# A nanobody against a PilZ domain-containing protein

Target sequence: MEKRWNERKQIQINAMINSTETLISGKTDNIGMGGMYLKIAPGINIHSQHTISVSLSDGDDTVTFKSRIIRVDNDGLALKFADYSPEMLGMLRKLLMDEVDTRARLN

Starting nanobody sequence: QVQLQESGGGLVQAGGSLRLSCAASGSISSFNLVGWYRQAPGKEREQVAGIFGRSLTNYADSVKGRFTISRDNDTVYLQMNSLKPEDTAVYYCAAALREDEVITVNSNYWGQGTQVTVSS

The target was a PilZ domain-containing protein from a Gammaproteobacteria bacterium. The site centred on strand residues N14 to N18 and T22 to S25. Binder L33 lay against target M16, L23, I24 and S25, while F52, L56 and N58 of CDR2 covered the stretch from N14 to N18. Binder A96 touched target L23, and framework Y37 hydrogen-bonded to the backbone of target S19 and T22.

All structures and binding effects described here were computed, and none was measured. Numbering is sequential along each chain, rather than following an antibody scheme. Each step modified the parent sequence, meaning the best design up to that point.

## 1. Position 33

With L to S at position 33, the predicted interaction lost much of the parent's strength. This CDR1 leucine had packed against target M16, L23, I24 and S25, and the variant could not be placed reliably. A small, polar serine probably left that largely hydrophobic patch uncovered.

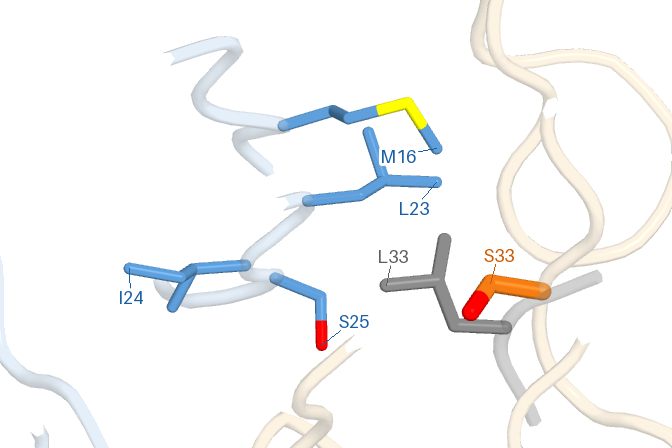
L33S is shown beside target M16, L23, I24 and S25, with the old side chain gray, the new one orange and target residues blue. Each close-up shows one of several predicted models, with close polar atoms joined by dashes; a bond that most other predictions lack is treated as absent in the text.

## 2. Positions 52 and 106

F to P at position 52, with N to D at position 106, severely impaired predicted binding. Binder F52 had rested on target N14 and S25, while N106 only grazed target I44. No dependable binding mode remained. Proline may have distorted CDR2, but its effect could not be separated from that of the new charge.

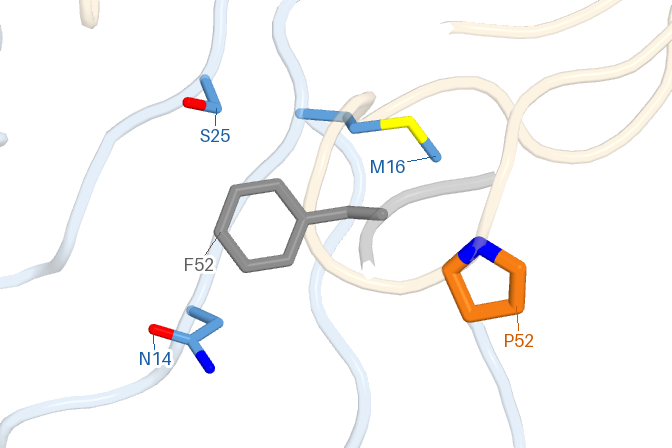
F52P is laid onto the earlier pose, beside target N14, M16 and S25.

## 3. Position 101

After E to G at position 101, affinity was expected to increase. The CDR3 glutamate had made no stable target contact. Glycine lightly touched target S25, and binder L56 gained packing against target S55. Removing a charged side chain with no partner may have let the loop settle more comfortably. This variant became the parent sequence.

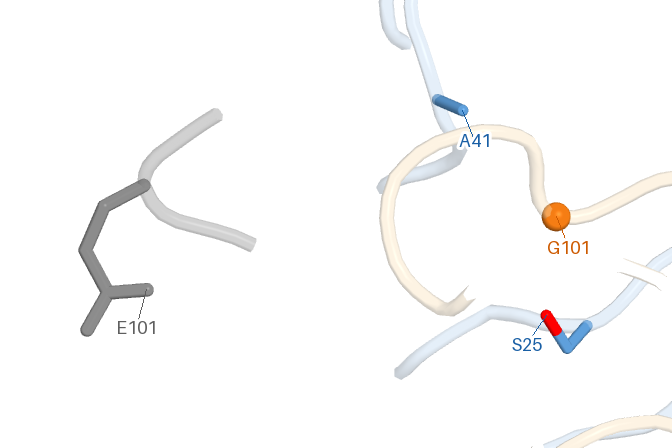
E101G is shown near target S25 and A41, with the old binder laid onto the new pose.

## 4. Position 35

Judged against the parent sequence, G to D at position 35 conferred greatly diminished binding in the model. The glycine had just reached target L23, and the variant's placement was uncertain. A carboxylate here would probably be crowded and deprived of water beside the target's leucine.

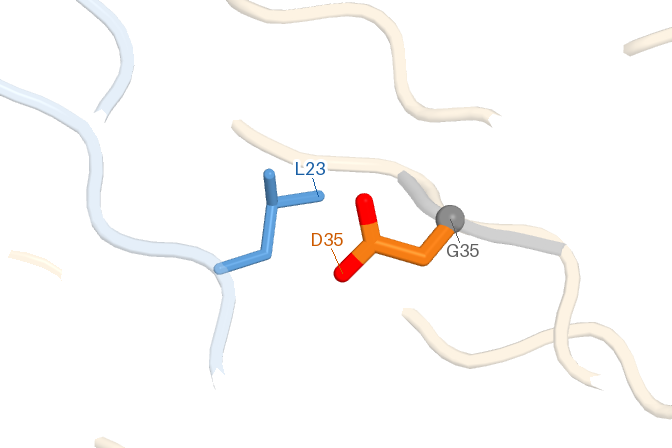
G35D is laid onto the earlier pose, beside target L23.

## 5. Positions 33 and 101

The variant with L to M at position 33 and G to Y at position 101 formed a far weaker predicted interaction. Neither the packing of binder L33 nor the approach of G101 to target S25 could be confirmed. Methionine is hydrophobic but more flexible than leucine, and tyrosine adds considerable bulk, so either could have been responsible.

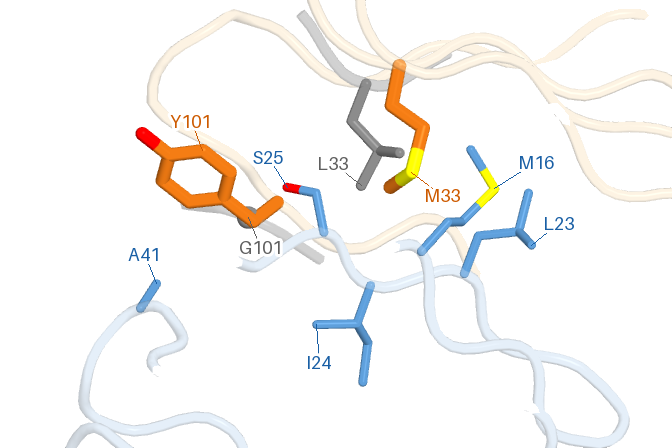
L33M and G101Y are shown with target M16, L23, I24, S25 and A41.

## 6. Positions 50, 59 and 103

G to K at position 50, Y to H at position 59 and I to S at position 103 together sharply reduced modelled binding. Binder G50 and Y59 had brushed target M16 and N18 respectively, and I103 had packed on target L23. No convincing complex emerged. Crowding by lysine and loss of the isoleucine's hydrophobic surface were both plausible causes.

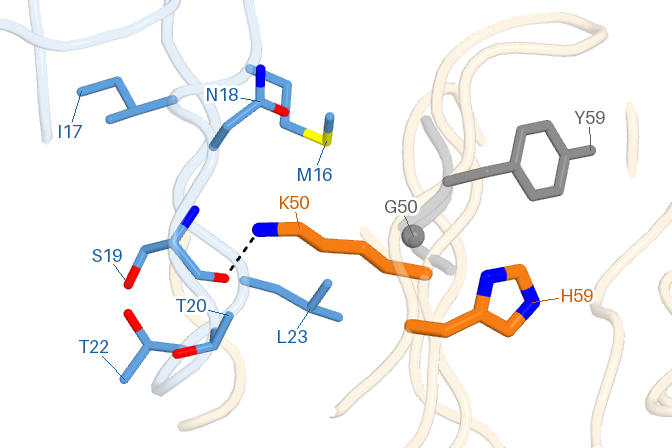
G50K and Y59H are shown with target M16 to T20, T22 and L23.

## 7. Positions 52, 104 and 105

With F to L at position 52, T to S at position 104 and V to R at position 105, expected affinity rose greatly. Binder L52 kept the phenylalanine's contacts with target M16 and S25 but released N14. Positions 104 and 105 had lacked stable contacts. Now S104 skimmed target E21 and T22, while R105 packed against E21 and formed a salt bridge with it.

The charge pair was an attractive explanation, although no substitution was tested alone. All three entered the parent sequence.

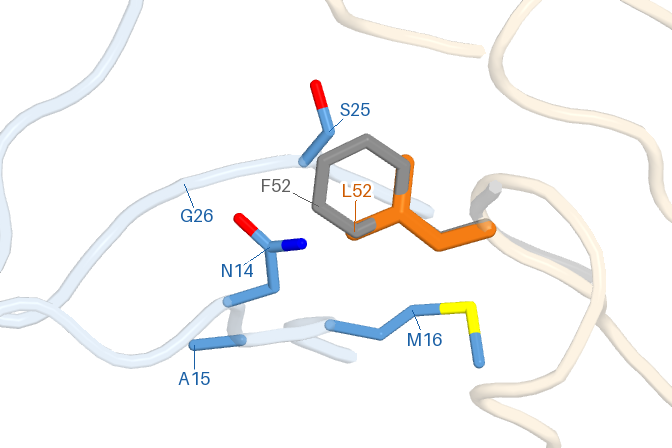
F52L is shown with target N14, A15, M16, S25 and G26.

## 8. Positions 33, 58 and 101

L to I at position 33, N to Y at position 58 and G to R at position 101 conferred much poorer predicted binding. Binder I33 held target L23 and I24 but lost M16. Y58 packed on target N18, giving up the asparagine's hydrogen bond to it and its contact with M16.

Binder R101 preserved a backbone hydrogen bond that the parent now made with target S25, and also reached A41. Binder Q47 and T57 gained contacts too, but these additions may not have made up for uncovering target M16.

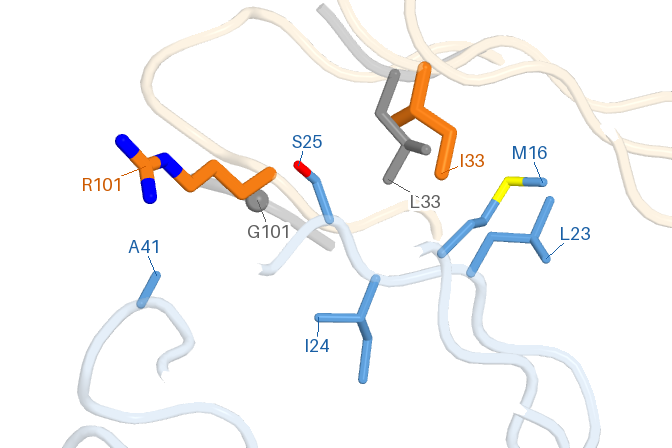
L33I and G101R are shown with target M16, L23, I24, S25 and A41.

## 9. Positions 100, 101 and 105

The modelled interaction weakened greatly with D to N at position 100, G to E at position 101 and R to V at position 105. Binder V105 lost the salt bridge to target E21, N100 lost faint contacts with target A41 and I44, and binder L56 left target N14. E101 kept the backbone bond to target S25 and added another hydrogen bond there. The missing charge pair probably contributed to the decline.

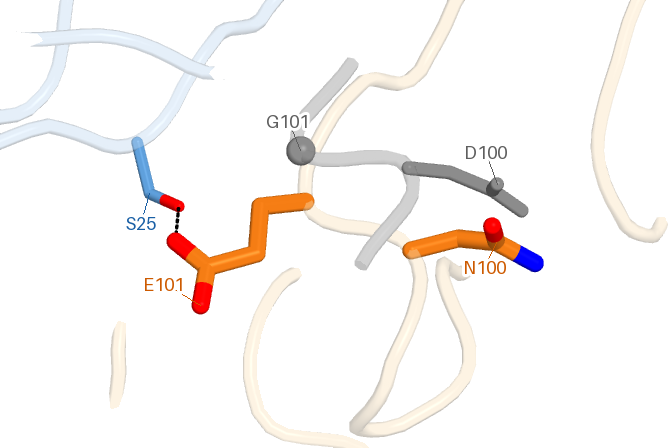
G101E and D100N are shown with target S25.

## 10. Positions 33 and 35

L to I at position 33, paired with G to F at position 35, badly impaired computed binding. Both parent residues had met target L23, with L33 also covering M16 and I24, but the variant had no well-defined placement. I33 had still allowed one in step 8, suggesting that position 35 had little room for a ring.

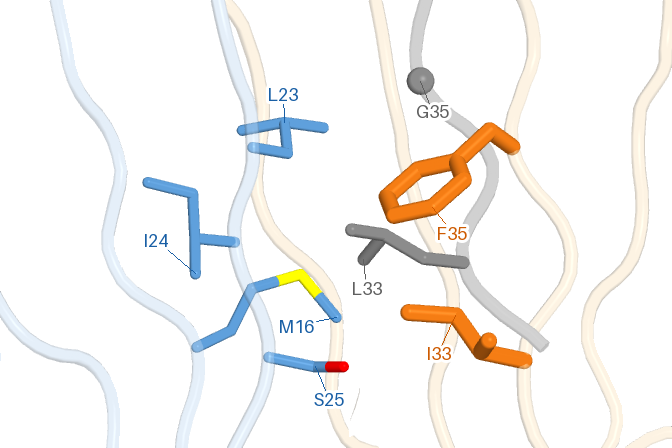
L33I and G35F are shown with target M16, L23, I24 and S25.

## 11. Positions 33 and 56

After L to W at position 33 and L to I at position 56, affinity was predicted to fall steeply. Binder L56 had spanned target N14, A15, M16, S55 and L56, and the variant could not be positioned with confidence. Tryptophan may have overfilled the space beside target M16 and L23, though the altered branching at position 56 could also have mattered.

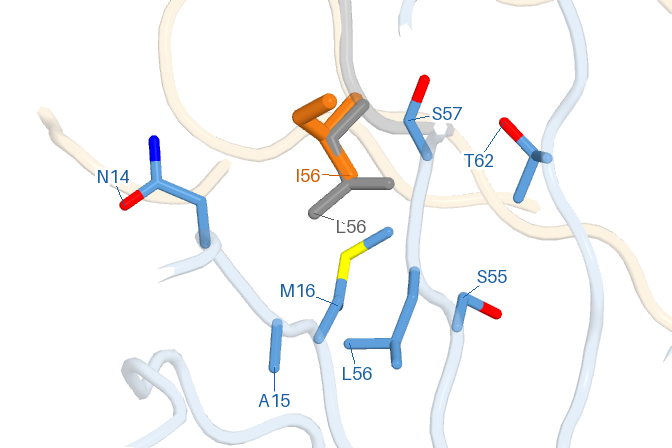
L56I is laid onto the earlier pose, with target N14 to M16, S55 to S57 and T62.

## 12. Position 100

Relative to the parent sequence, D to N at position 100 conferred diminished predicted binding. Both side chains made only marginal contact with target A41 and I44, so the contacts did not explain the result. Because the two residues are similar in shape, the charge may have mattered, perhaps to the conformation of CDR3.

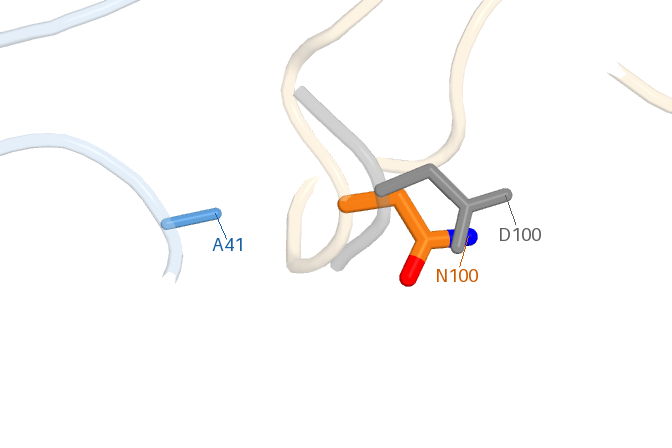
D100N is shown beside target A41.

## 13. Positions 101, 103 and 105

The variant combining G to E at position 101, I to L at position 103 and R to I at position 105 lost strength in the prediction. Binder E101 and L103 retained backbone bonds to target S25 and L23, but I105 could not form the salt bridge with E21. Binder L33 also lost target I24, and N58 lost M16. New hydrogen bonds from binder Q47, T57 and N58 apparently did not compensate.

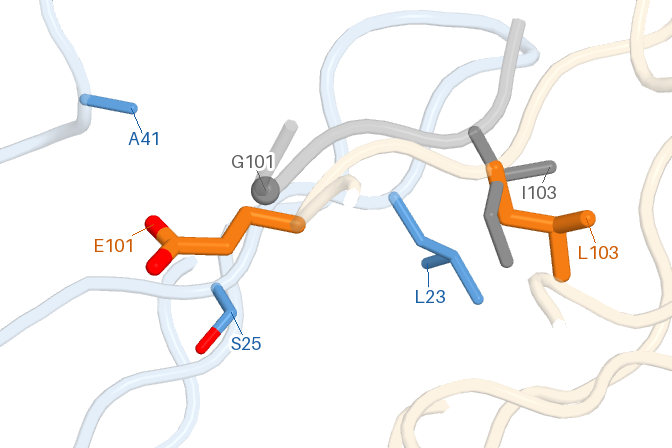
G101E and I103L are shown with target L23, S25 and A41.

## 14. Positions 56 and 108

L to V at position 56, with N to G at position 108, improved predicted binding. The shorter valine kept only target M16 and S55, while binder L52 took over N14 and A15. Binder S55 gained a backbone hydrogen bond to target T62. Position 108 made no lasting contact in either form, so a better CDR2 fit seemed the likelier cause, although an indirect effect of glycine remained possible. Both substitutions joined the parent sequence.

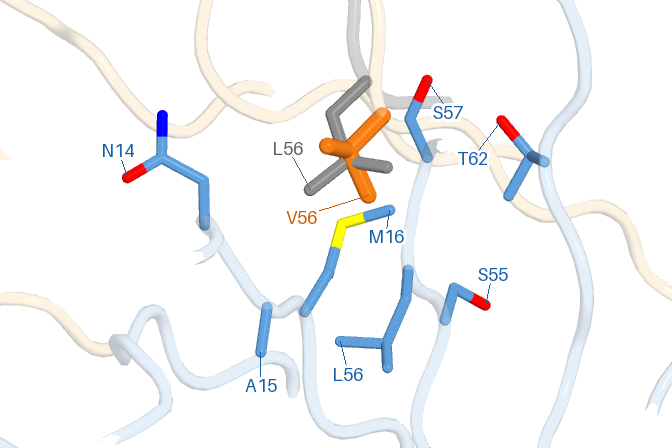
L56V is shown with target N14 to M16, S55 to S57 and T62.

## 15. Positions 55, 58 and 101

With S to T at position 55, N to T at position 58 and G to E at position 101, expected affinity decreased. Binder T55 kept the backbone bond to target T62. T58 stayed on target M16 and added a hydrogen bond to N18, while E101 added one to S25. These contacts offered no explanation, but the result agreed with the preference for glycine in step 3.

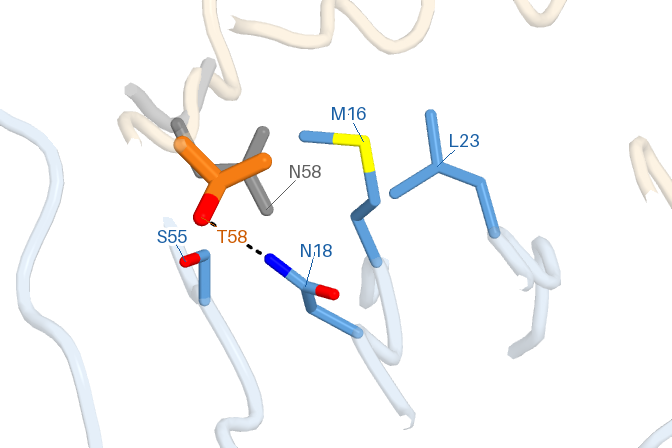
N58T is shown with target M16, N18, L23 and S55.

## 16. Positions 32, 51 and 102

Compared with the parent sequence, N to S at position 32, I to M at position 51 and V to I at position 102 conferred essentially no change in predicted binding. Binder positions 32 and 51 still only grazed target S25 and M16. I102 kept the valine's packing on target I24 and I44 and extended it to T22. The parent was retained.

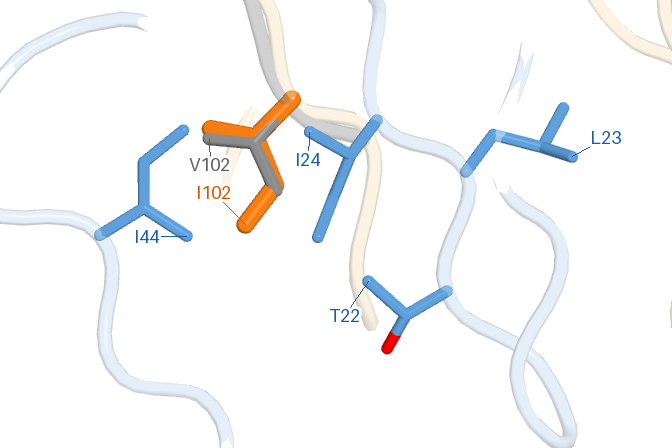
V102I is shown with target T22, L23, I24 and I44.

## The resulting design

The best design came from step 14 and carried F52L, L56V, E101G, T104S, V105R and N108G. Its interface was modelled with confidence, and its predicted binding far exceeded that of the starting nanobody.

Final nanobody sequence: QVQLQESGGGLVQAGGSLRLSCAASGSISSFNLVGWYRQAPGKEREQVAGILGRSVTNYADSVKGRFTISRDNDTVYLQMNSLKPEDTAVYYCAAALREDGVISRNSGYWGQGTQVTVSS

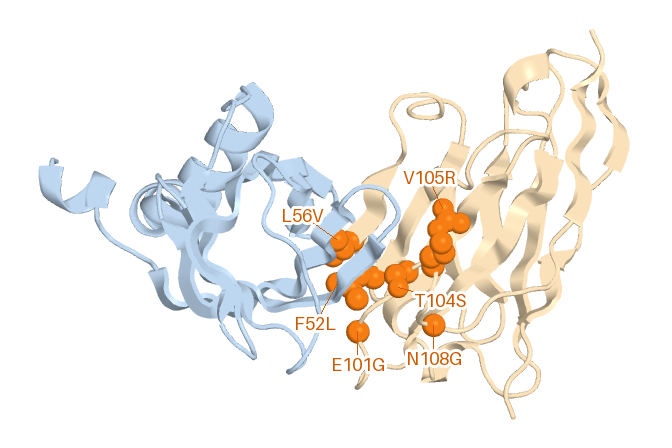
The final complex is shown with the target pale blue, the binder pale orange and side chains that differ from the start as orange spheres.

## What the predictions favored

The predictions favored aliphatic side chains over target M16, L23 and I24. Binder L33 spanned all three, L52 and V56 helped cover M16, and V102 and I103 met I24 and L23 respectively. Every variant replacing L33 fared much worse, although only serine was tested alone.

Around this core, the favored design paired the backbone of binder G101 and I103 with target S25 and L23, and bonded the backbone of binder S55 and T57 to target T62. Binder Y37 and Q47 supplied hydrogen bonds to target E21 and N18. Arginine at binder position 105 complemented the negative charge of E21, and single substitutions supported aspartate at 100 and glycine at 101.

The predictions argued against a polar residue at binder position 33, charge or bulk at 35, large side chains at 101 and loss of the positive charge at 105. Extra contacts alone were a poor guide, since several variants gained hydrogen bonds yet were predicted to bind less well.